The target was a bacterial DUF1844 domain-containing protein, or possibly one domain of it. Its site combined a largely nonpolar helical surface with an adjoining loop that carried acidic and aromatic side chains. The binder was a nanobody, numbered here sequentially along its chain, as is the target. All structures and outcomes below were computed, and none was measured in an assay.

Target sequence: MEKHTTEPLDYPQVNFTNFVISLSTSALFQFGDFPEYEGGKAEKNLPAAKQTIDILDMLNEKTKGNLDQNEASLIQGVLYELKMRYVKEKV

Starting nanobody: QVQLQESGGGLVQAGGSLRLSCAASGTTDIILLAGWYRQAPGKEREFVATISYLGSTGYADSVKGRFTISRDNAKNTVYLQMNSLKPEDTAVYYCAVFFLLLLSEKYWGQGTQVTVSS

This is the structural model for those sequences.
């Protein structure tokens, strides 16, 4: 029986893209879209989601001029979407 | 237009198996986070399983060891393998998805009926 291993390895490759993906996933759990881990209920934690967005903002700023086109488009797109979601949640 | 198409539901006897699919179309974006939910008549929708792009999975206690969530990123498709089915598993099963560059919106499928008879 497979659990979570449809990938060749149990651990993701270390690169900028996967790091941004990991933070994006954390934000979605913090917005309460899915239970963070088994057995729990989905629970909204907007302060934690804001912190995750601030981390991504800091990464975007610190990496200016040092990303390829795909990496830059990714982090900027993710930031836009998460900020839009955060605003939606605060209403 | 982004669409989720669920399939694989049906009628099956207790102890049997079904495999649900949730295929995304109308986008080249990746599925960042996906899950399956189910709703039996007169009950609240309940979480079944989740899978992230990077491979983390989670399951409701009621389905652990019987259900396996998986994904095929090349086909933009998420699967739920349901083994050792029980009448209690009878429900409409819904796929829910966040796409990486559409994180402000959660996408739902229309649902597929699973009926487990004794």
């Amino acid at each position: 029986m497979e659990k979570h291993t449809t990938e060749p390895l149990d651990y993701p490759q270390v690169n900028f893209t996967n790091f941004v993906i990991s933070l994006s996933t954390s934000a979605l759990f913090q917005f309460g879209d899915f239970p963070e881990y088994e057995g729990g209920k989905a629970e909204k934690n907007l302060p934690a989601a804001k912190q995750t967005i601030d981390i991504l903002d800091m990464l975007n700023e610190k990496t200016k001029g040092n990303l390829d086109q795909n990496e830059a488009s990714l982090i900027q797109g993710v930031l836009y979407e998460l900020k839009m979601r955060y605003v939606k949640e605060k209403v | 237009q982004v669409q989720l198409q669920e399939s694989g539901g049906g009628l099956v006897q207790a102890g049997g198996s079904l495999r649900l699919s949730c295929a995304a179309s109308g986008t080249t974006d990746i599925i960042l986070l996906a899950g399956w939910y189910r709703q039996a008549p007169g009950k609240e929708r309940e979480f079944v399983a989740t899978i992230s792009y990077l491979g983390s999975t989670g399951y409701a206690d009621s389905v652990k060891g019987r259900f396996t969530i998986s994904r095929d990123n090349a086909k933009n498709t998420v699967y739920l393998q349901m083994n050792s089915l029980k009448p209690e598993d009878t429900a409409v099963y819904y796929c829910a998805v966040f796409f990486l560059l559409l994180l402000s919106e959660k996408y739902w499928g229309q649902g597929t009926q699973v009926t487990v008879s004794s």

In the starting model, the binder's CDR1 and CDR2 lay along the target helix bearing I21 and L28, while CDR3 reached across to target L74, V78 and E81. Binder framework residues met the target loop from D33 to E38. Each variant was built on the running best, initially this design, and compared with it.

## Variant 1: positions 96 and 100

A96→T + L100→G scored far below the running best. No reliable pose emerged. In CDR3, L100 had rested against target I21, L74 and V78, while A96 only grazed target F34. Glycine removes the side chain and loosens the backbone, a plausible cause, although the threonine may have contributed.

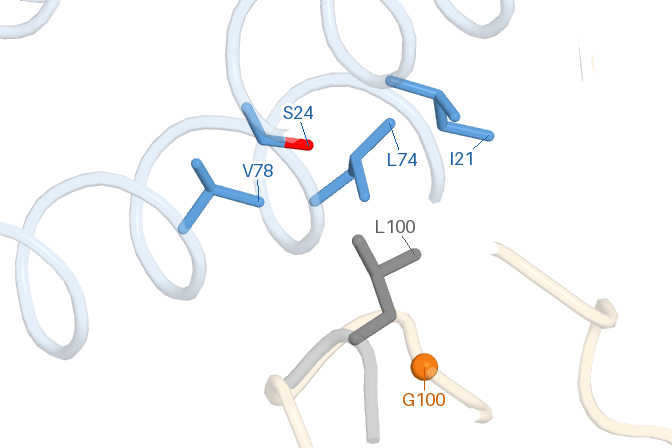
L100→G beside target I21, S24, L74 and V78, with the old side chain in gray, the new in orange and target residues in blue. Each close-up shows one of several predicted models, with close polar atoms joined by dashes; the description keeps to bonds found in a majority of the models.

## Variant 2: positions 98 and 102

F98→I + L102→N ranked level with the running best and was not kept. Isoleucine covered target L28, D33 and F34 as phenylalanine had, suggesting that a ring was dispensable, and position 102 stayed peripheral. Binder S104 lost its hydrogen bonds to target E81, and L100 its contact with target I21, at no evident net cost.

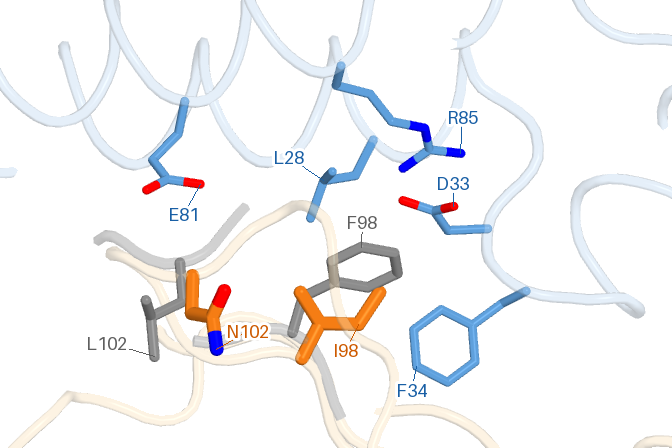
F98→I + L102→N with target L28, D33, F34 and E81.

## Variant 3: positions 57 and 104

T57→Y + S104→A left predicted binding about the same and was set aside. The new CDR2 tyrosine only brushed the target's Y37. Alanine gave up the serine's side-chain hydrogen bond to target E81 but kept the backbone one, so the hydroxyl appeared expendable.

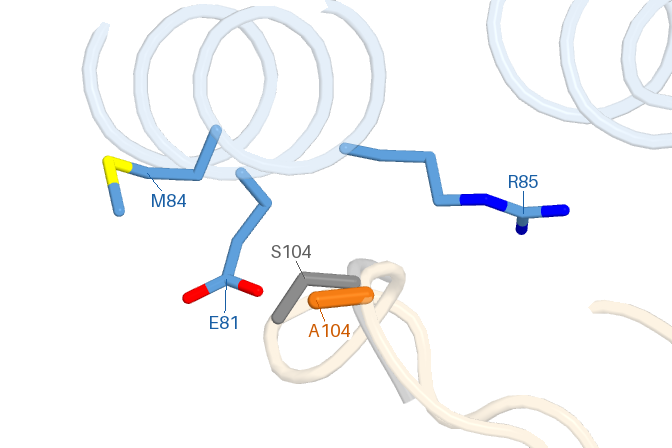
S104→A with target E81, M84 and R85.

## Variant 4: positions 54, 100 and 104

L54→V + L100→V + S104→E produced a large predicted loss. The complex could not be modelled with confidence. Valine shortened both L54, which had covered target P12, N18, I21 and S22, and L100. Glutamate put a negative charge where serine had bonded to the acidic target E81. Poorer packing or repulsion could each have been responsible.

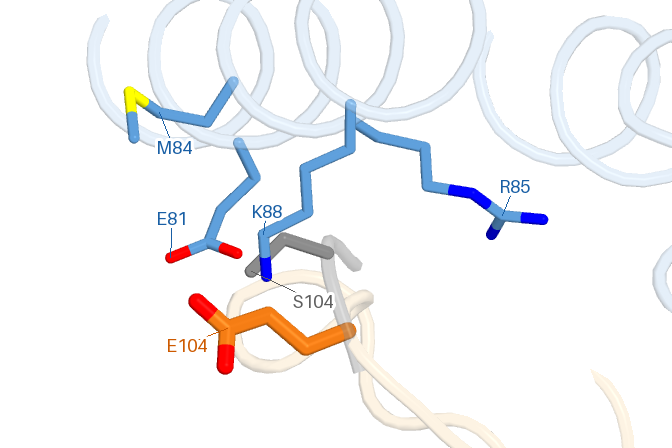
S104→E with target E81, M84, R85 and K88.

## Variant 5: positions 32 and 33

L32→R + L33→F ranked far lower, with no dependable pose. These CDR1 leucines had lain side by side, L32 on target I21, S24 and L28, and L33 on target L28, F29 and F34. A charge and a rigid ring may both have fitted poorly into this mostly nonpolar patch.

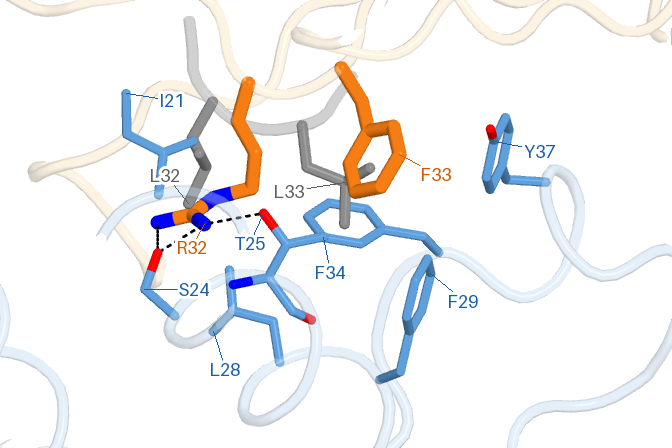
L32→R + L33→F with target I21, S24, L28, F29 and F34.

## Variant 6: positions 34 and 54

A34→E + L54→W was predicted to bind worse. Binder position 34 remained marginal to the interface. Tryptophan held target P12 and I21 but lost N18 and S22, perhaps because it was too large to settle there. Elsewhere, binder K106 traded its hydrogen bond to the backbone of target D33 for a salt bridge with that residue.

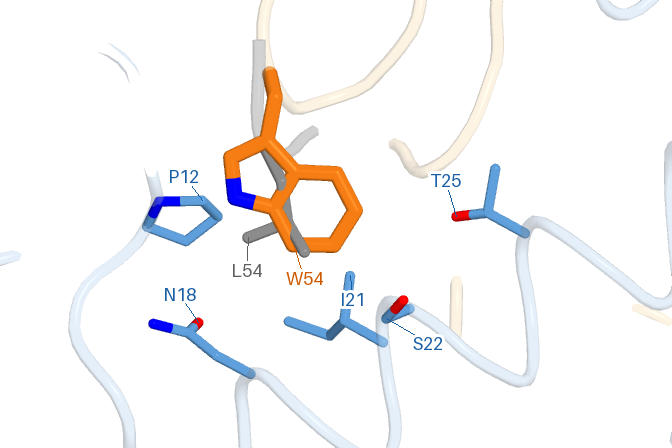
L54→W with target P12, N18, I21 and S22.

## Variant 7: positions 54, 98 and 102

L54→F + F98→H + L102→R scored above the starting design and became the running best. F54 preserved the leucine's contacts with target P12, N18, I21 and S22. H98 still lay against target L28, D33 and F34, and added a hydrogen bond to D33, while R102 hardly reached target E81. A polar partner for the aspartate was an attractive explanation, but no mutation was tested alone.

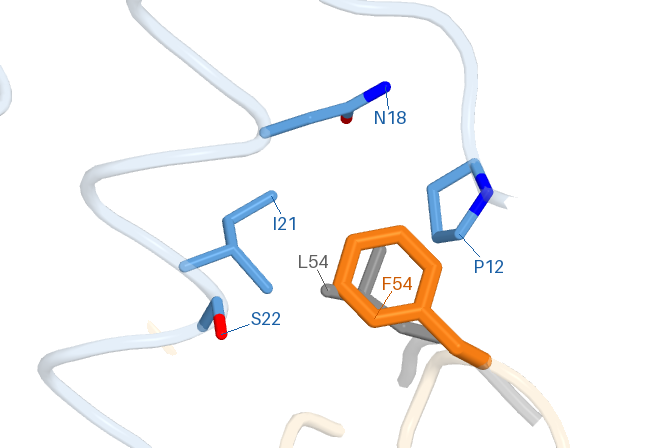
L54→F with target P12, N18, I21 and S22.

## Variant 8: positions 32 and 52

L32→V + S52→N made no appreciable difference to the ranking and was not adopted. The shorter valine exchanged packing on target S24 and L28 for light contact with I21, T25 and L28. Position 52 skimmed target T25 before and after. Position 32 apparently tolerated a smaller nonpolar side chain.

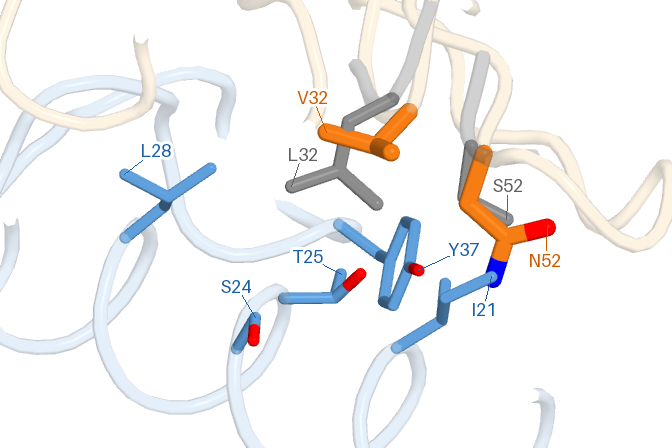
L32→V + S52→N with target I21, S24, T25 and L28.

## Variant 9: positions 54 and 104

F54→L + S104→Y ranked lower. Leucine touched the same target residues as phenylalanine. Tyrosine kept the backbone hydrogen bond to target E81 but lost the side-chain bond, lying instead against target M84, R85 and K88. Binder H98 also slipped off target F34. The wider reach at position 104 evidently did not make up for the other changes.

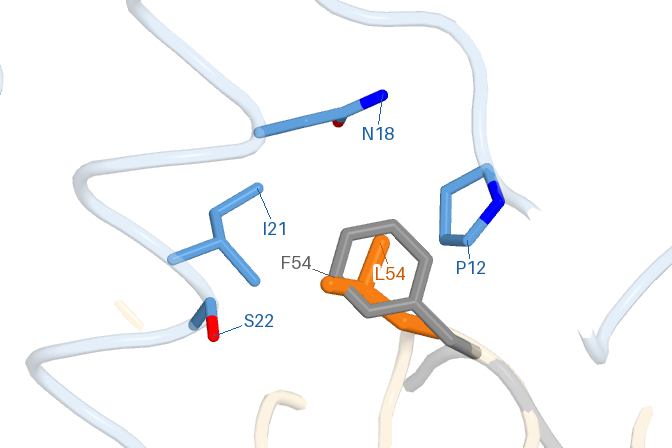
F54→L with target P12, N18, I21 and S22.

## Variant 10: positions 35 and 55

G35→R + G55→F brought a predicted loss. Arginine bonded to the backbone of target D33 and lay against target F34, whereas F55 found no lasting partner. The pose shifted: binder Y37 left target F34, H98 lost its bond to D33, and L103 left target V78. Added bulk may have displaced more than it supplied.

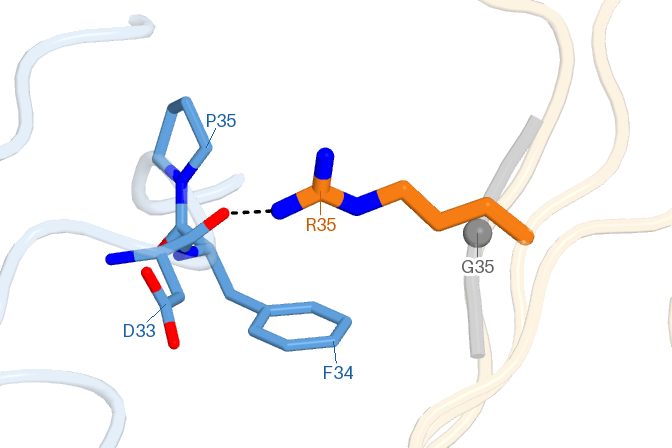
G35→R with target D33, F34 and P35.

## Variant 11: positions 33, 35 and 100

L33→F + G35→Q + L100→S scored far below the running best. No credible pose was found. Serine replaced the leucine on target I21 and L74 with a small polar group, while the other mutations added bulk near target F34. Positions 33 and 100 had both figured in earlier losses, so the cause remained ambiguous.

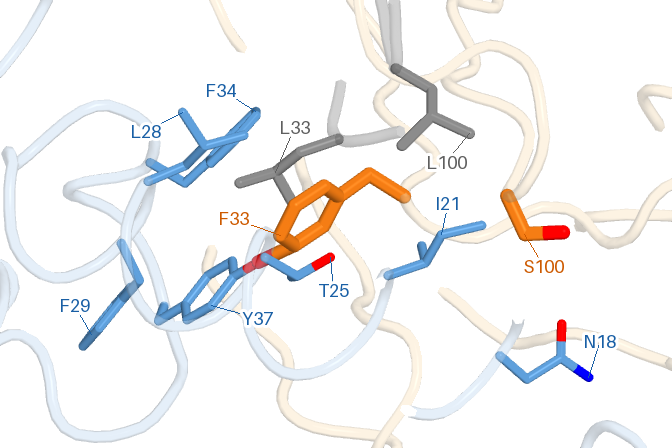
L33→F + L100→S with target I21, L28, F29 and F34.

## Variant 12: positions 32 and 103

With L32→Q + L103→Y, the design was predicted to bind far worse, and its placement was uncertain. L32 had sat on target S24 and L28, and L103 on target V78, E81 and L82. Glutamine's amide and tyrosine's large ring probably suited these surfaces less well than compact aliphatic groups.

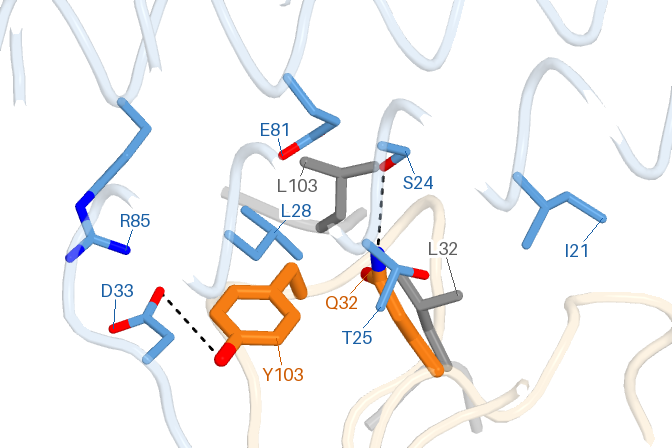
L32→Q + L103→Y with target S24, L28 and E81.

## Variant 13: positions 50, 100 and 103

T50→I + L100→W + L103→T ranked far lower. I50 gained packing on target F29, F34 and Y37, and W100 still met target I21 and L74. Threonine, however, made only faint contact where L103 had packed, and binder S104 lost its backbone bond to target E81. A loosened CDR3 was a reasonable inference, though tryptophan's bulk could also have mattered.

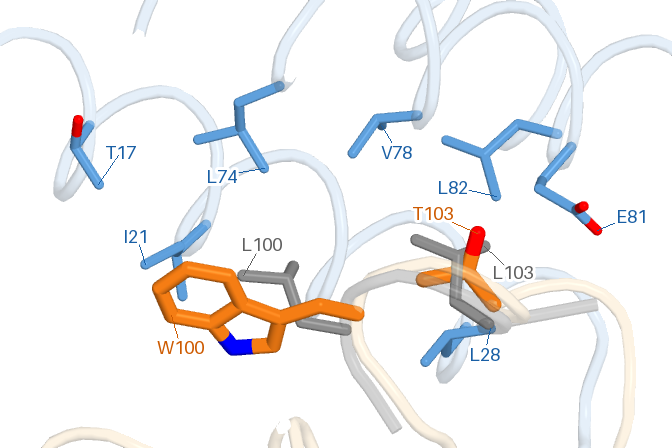
L100→W + L103→T with target I21, L74, V78, E81 and L82.

## Variant 14: positions 56 and 106

S56→G + K106→L gave a large predicted gain and became the running best. Position 56 had no stable target contact in either form. Leucine surrendered the lysine's hydrogen bond to the backbone of target D33 and packed against D33 and F34, while binder F47 and A96 also closed onto F34. Better nonpolar enclosure of that ring may explain the gain, although glycine could have helped by relaxing CDR2.

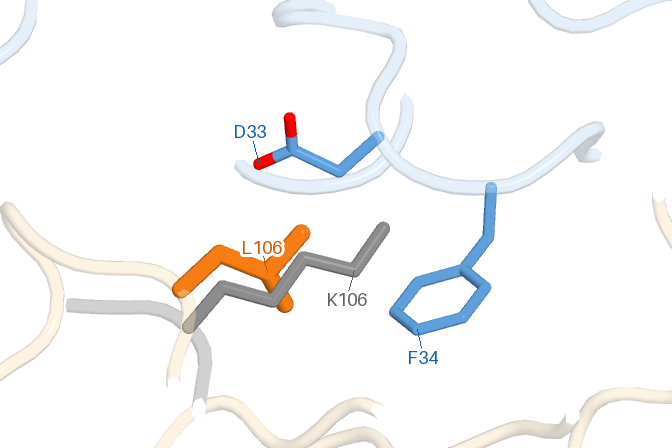
K106→L with target D33 and F34.

## Variant 15: positions 32 and 54

L32→V + F54→L scored about even with the running best and was not retained. Valine again touched the target helix only lightly. Leucine kept target P12, N18 and S22 but lost I21. Unless the mutations offset each other, phenylalanine held little advantage over leucine here.

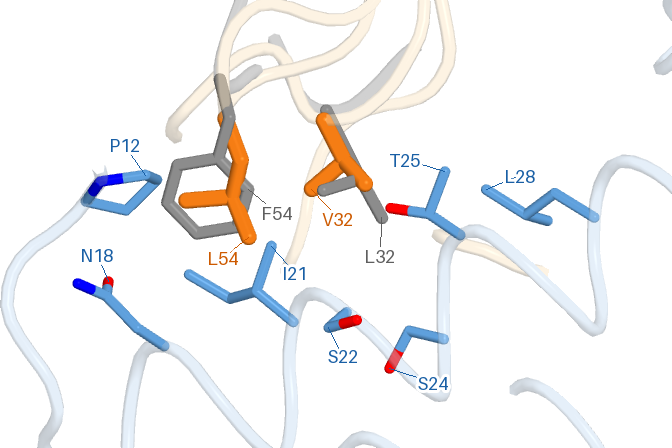
L32→V + F54→L with target P12, N18, I21, S22 and L28.

## Variant 16: positions 34 and 59

A large predicted loss followed A34→W + Y59→N. Binder W34 scarcely touched target F34, like the alanine before it. N59 formed backbone hydrogen bonds with target E38 and G39, which tyrosine had merely brushed. These contacts did not explain the loss.

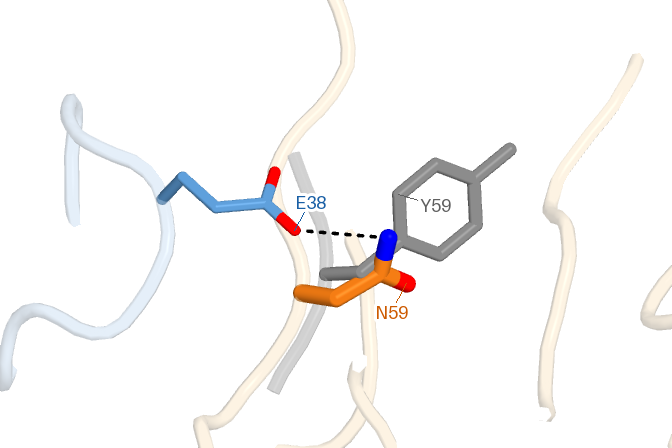
Y59→N with target E38.

## Variant 17: positions 33 and 53

L33→F + Y53→E scored far below the running best. F33 kept target F29 and F34 but moved from L28 to T25. Binder L32 lost target S24 and L28, and binder F47 lost target F34. Glutamate, meanwhile, put a charge against the nonpolar target I21. Every variant containing F33 had fared poorly, suggesting that the ring disturbed neighbouring packing, though it never appeared alone.

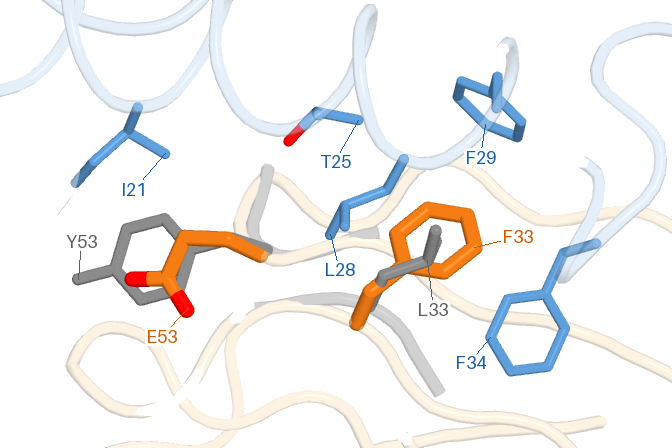
L33→F + Y53→E with target I21, T25, L28, F29 and F34.

## Variant 18: positions 54, 59 and 100

F54→Y + Y59→K + L100→A was predicted to bind worse. Y54 gained a hydrogen bond to target N18 but lost S22, and position 59 stayed peripheral. Alanine abandoned target I21 and L74 and only just reached V78. That missing packing seemed the likeliest cause, in keeping with the other losses involving position 100.

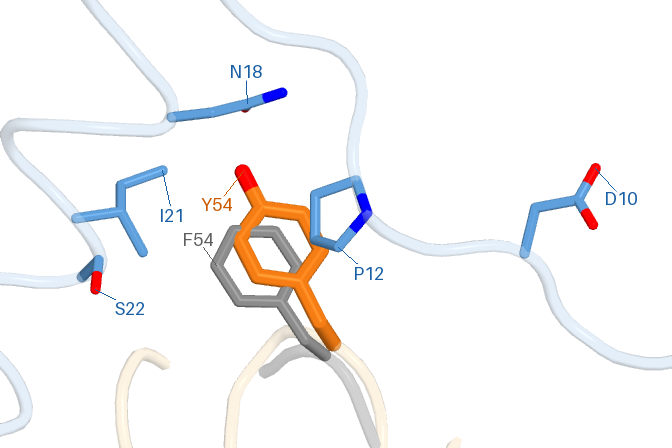
F54→Y with target P12, N18, I21 and S22.

## Variant 19: positions 32 and 98

L32→V + H98→N ranked higher and became the running best. Valine now packed on target T25 and L28, leaving I21 and S24. Asparagine packed less against target D33 but kept the hydrogen bond to it and the contact with L28. Binder S104 gained a backbone bond to target K88. Since V32 had appeared in neutral variants, the compact amide or the pairing may have made the difference.

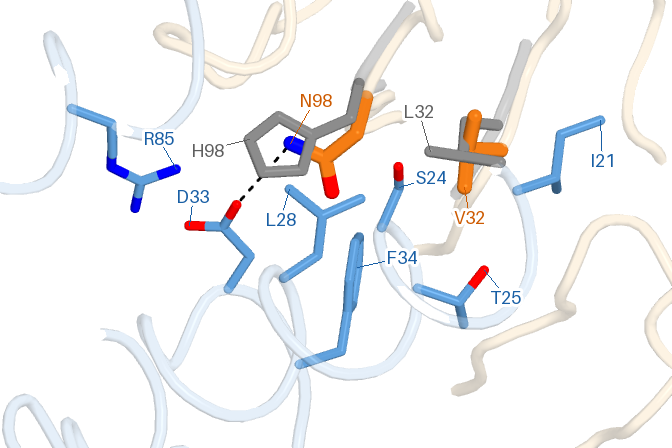
L32→V + H98→N with target I21, S24, T25, L28 and D33.

## What the target favored

This last variant was the best overall, ranking far above the start with a confidently modelled interface. It carried L32→V, L54→F, S56→G, F98→N, L102→R and K106→L.

Final nanobody: QVQLQESGGGLVQAGGSLRLSCAASGTTDIIVLAGWYRQAPGKEREFVATISYFGGTGYADSVKGRFTISRDNAKNTVYLQMNSLKPEDTAVYYCAVNFLLRLSELYWGQGTQVTVSS

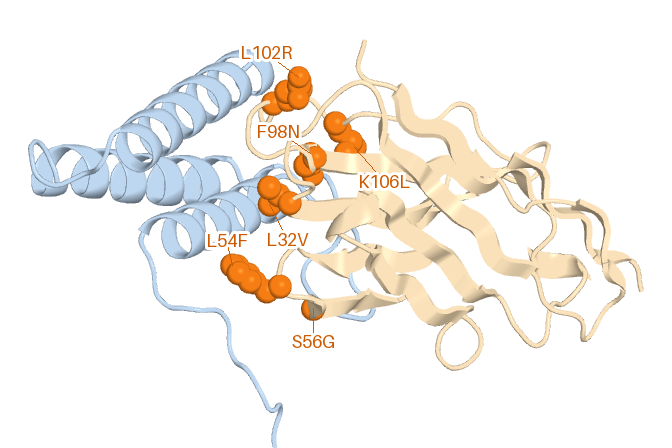
The whole final complex, with the target in pale blue, the binder in pale orange and side chains that differ from the start as orange spheres.

The predictions favored nonpolar side chains of moderate size against the target helices: valine or leucine at binder position 32, and leucine at 33, 100 and 103. Phenylalanine or leucine suited position 54, beside target P12 and N18, with binder Y53 resting on target I21.

At the target loop, they favored surrounding F34 with binder L33, Y37, F47 and L106, and offering D33 a hydrogen bond from position 98, where asparagine featured in the best design. Binder K64 paired with target E38, and a small residue at 104 bonded to target E81 through its backbone.

Although mutations were always tested in combination, the predictions argued against replacing L100 or L103, placing phenylalanine at 33, putting long polar side chains at 32, or enlarging binder positions 34 and 35. New hydrogen bonds did not by themselves signal a predicted gain, and the favored designs kept their nonpolar packing largely intact.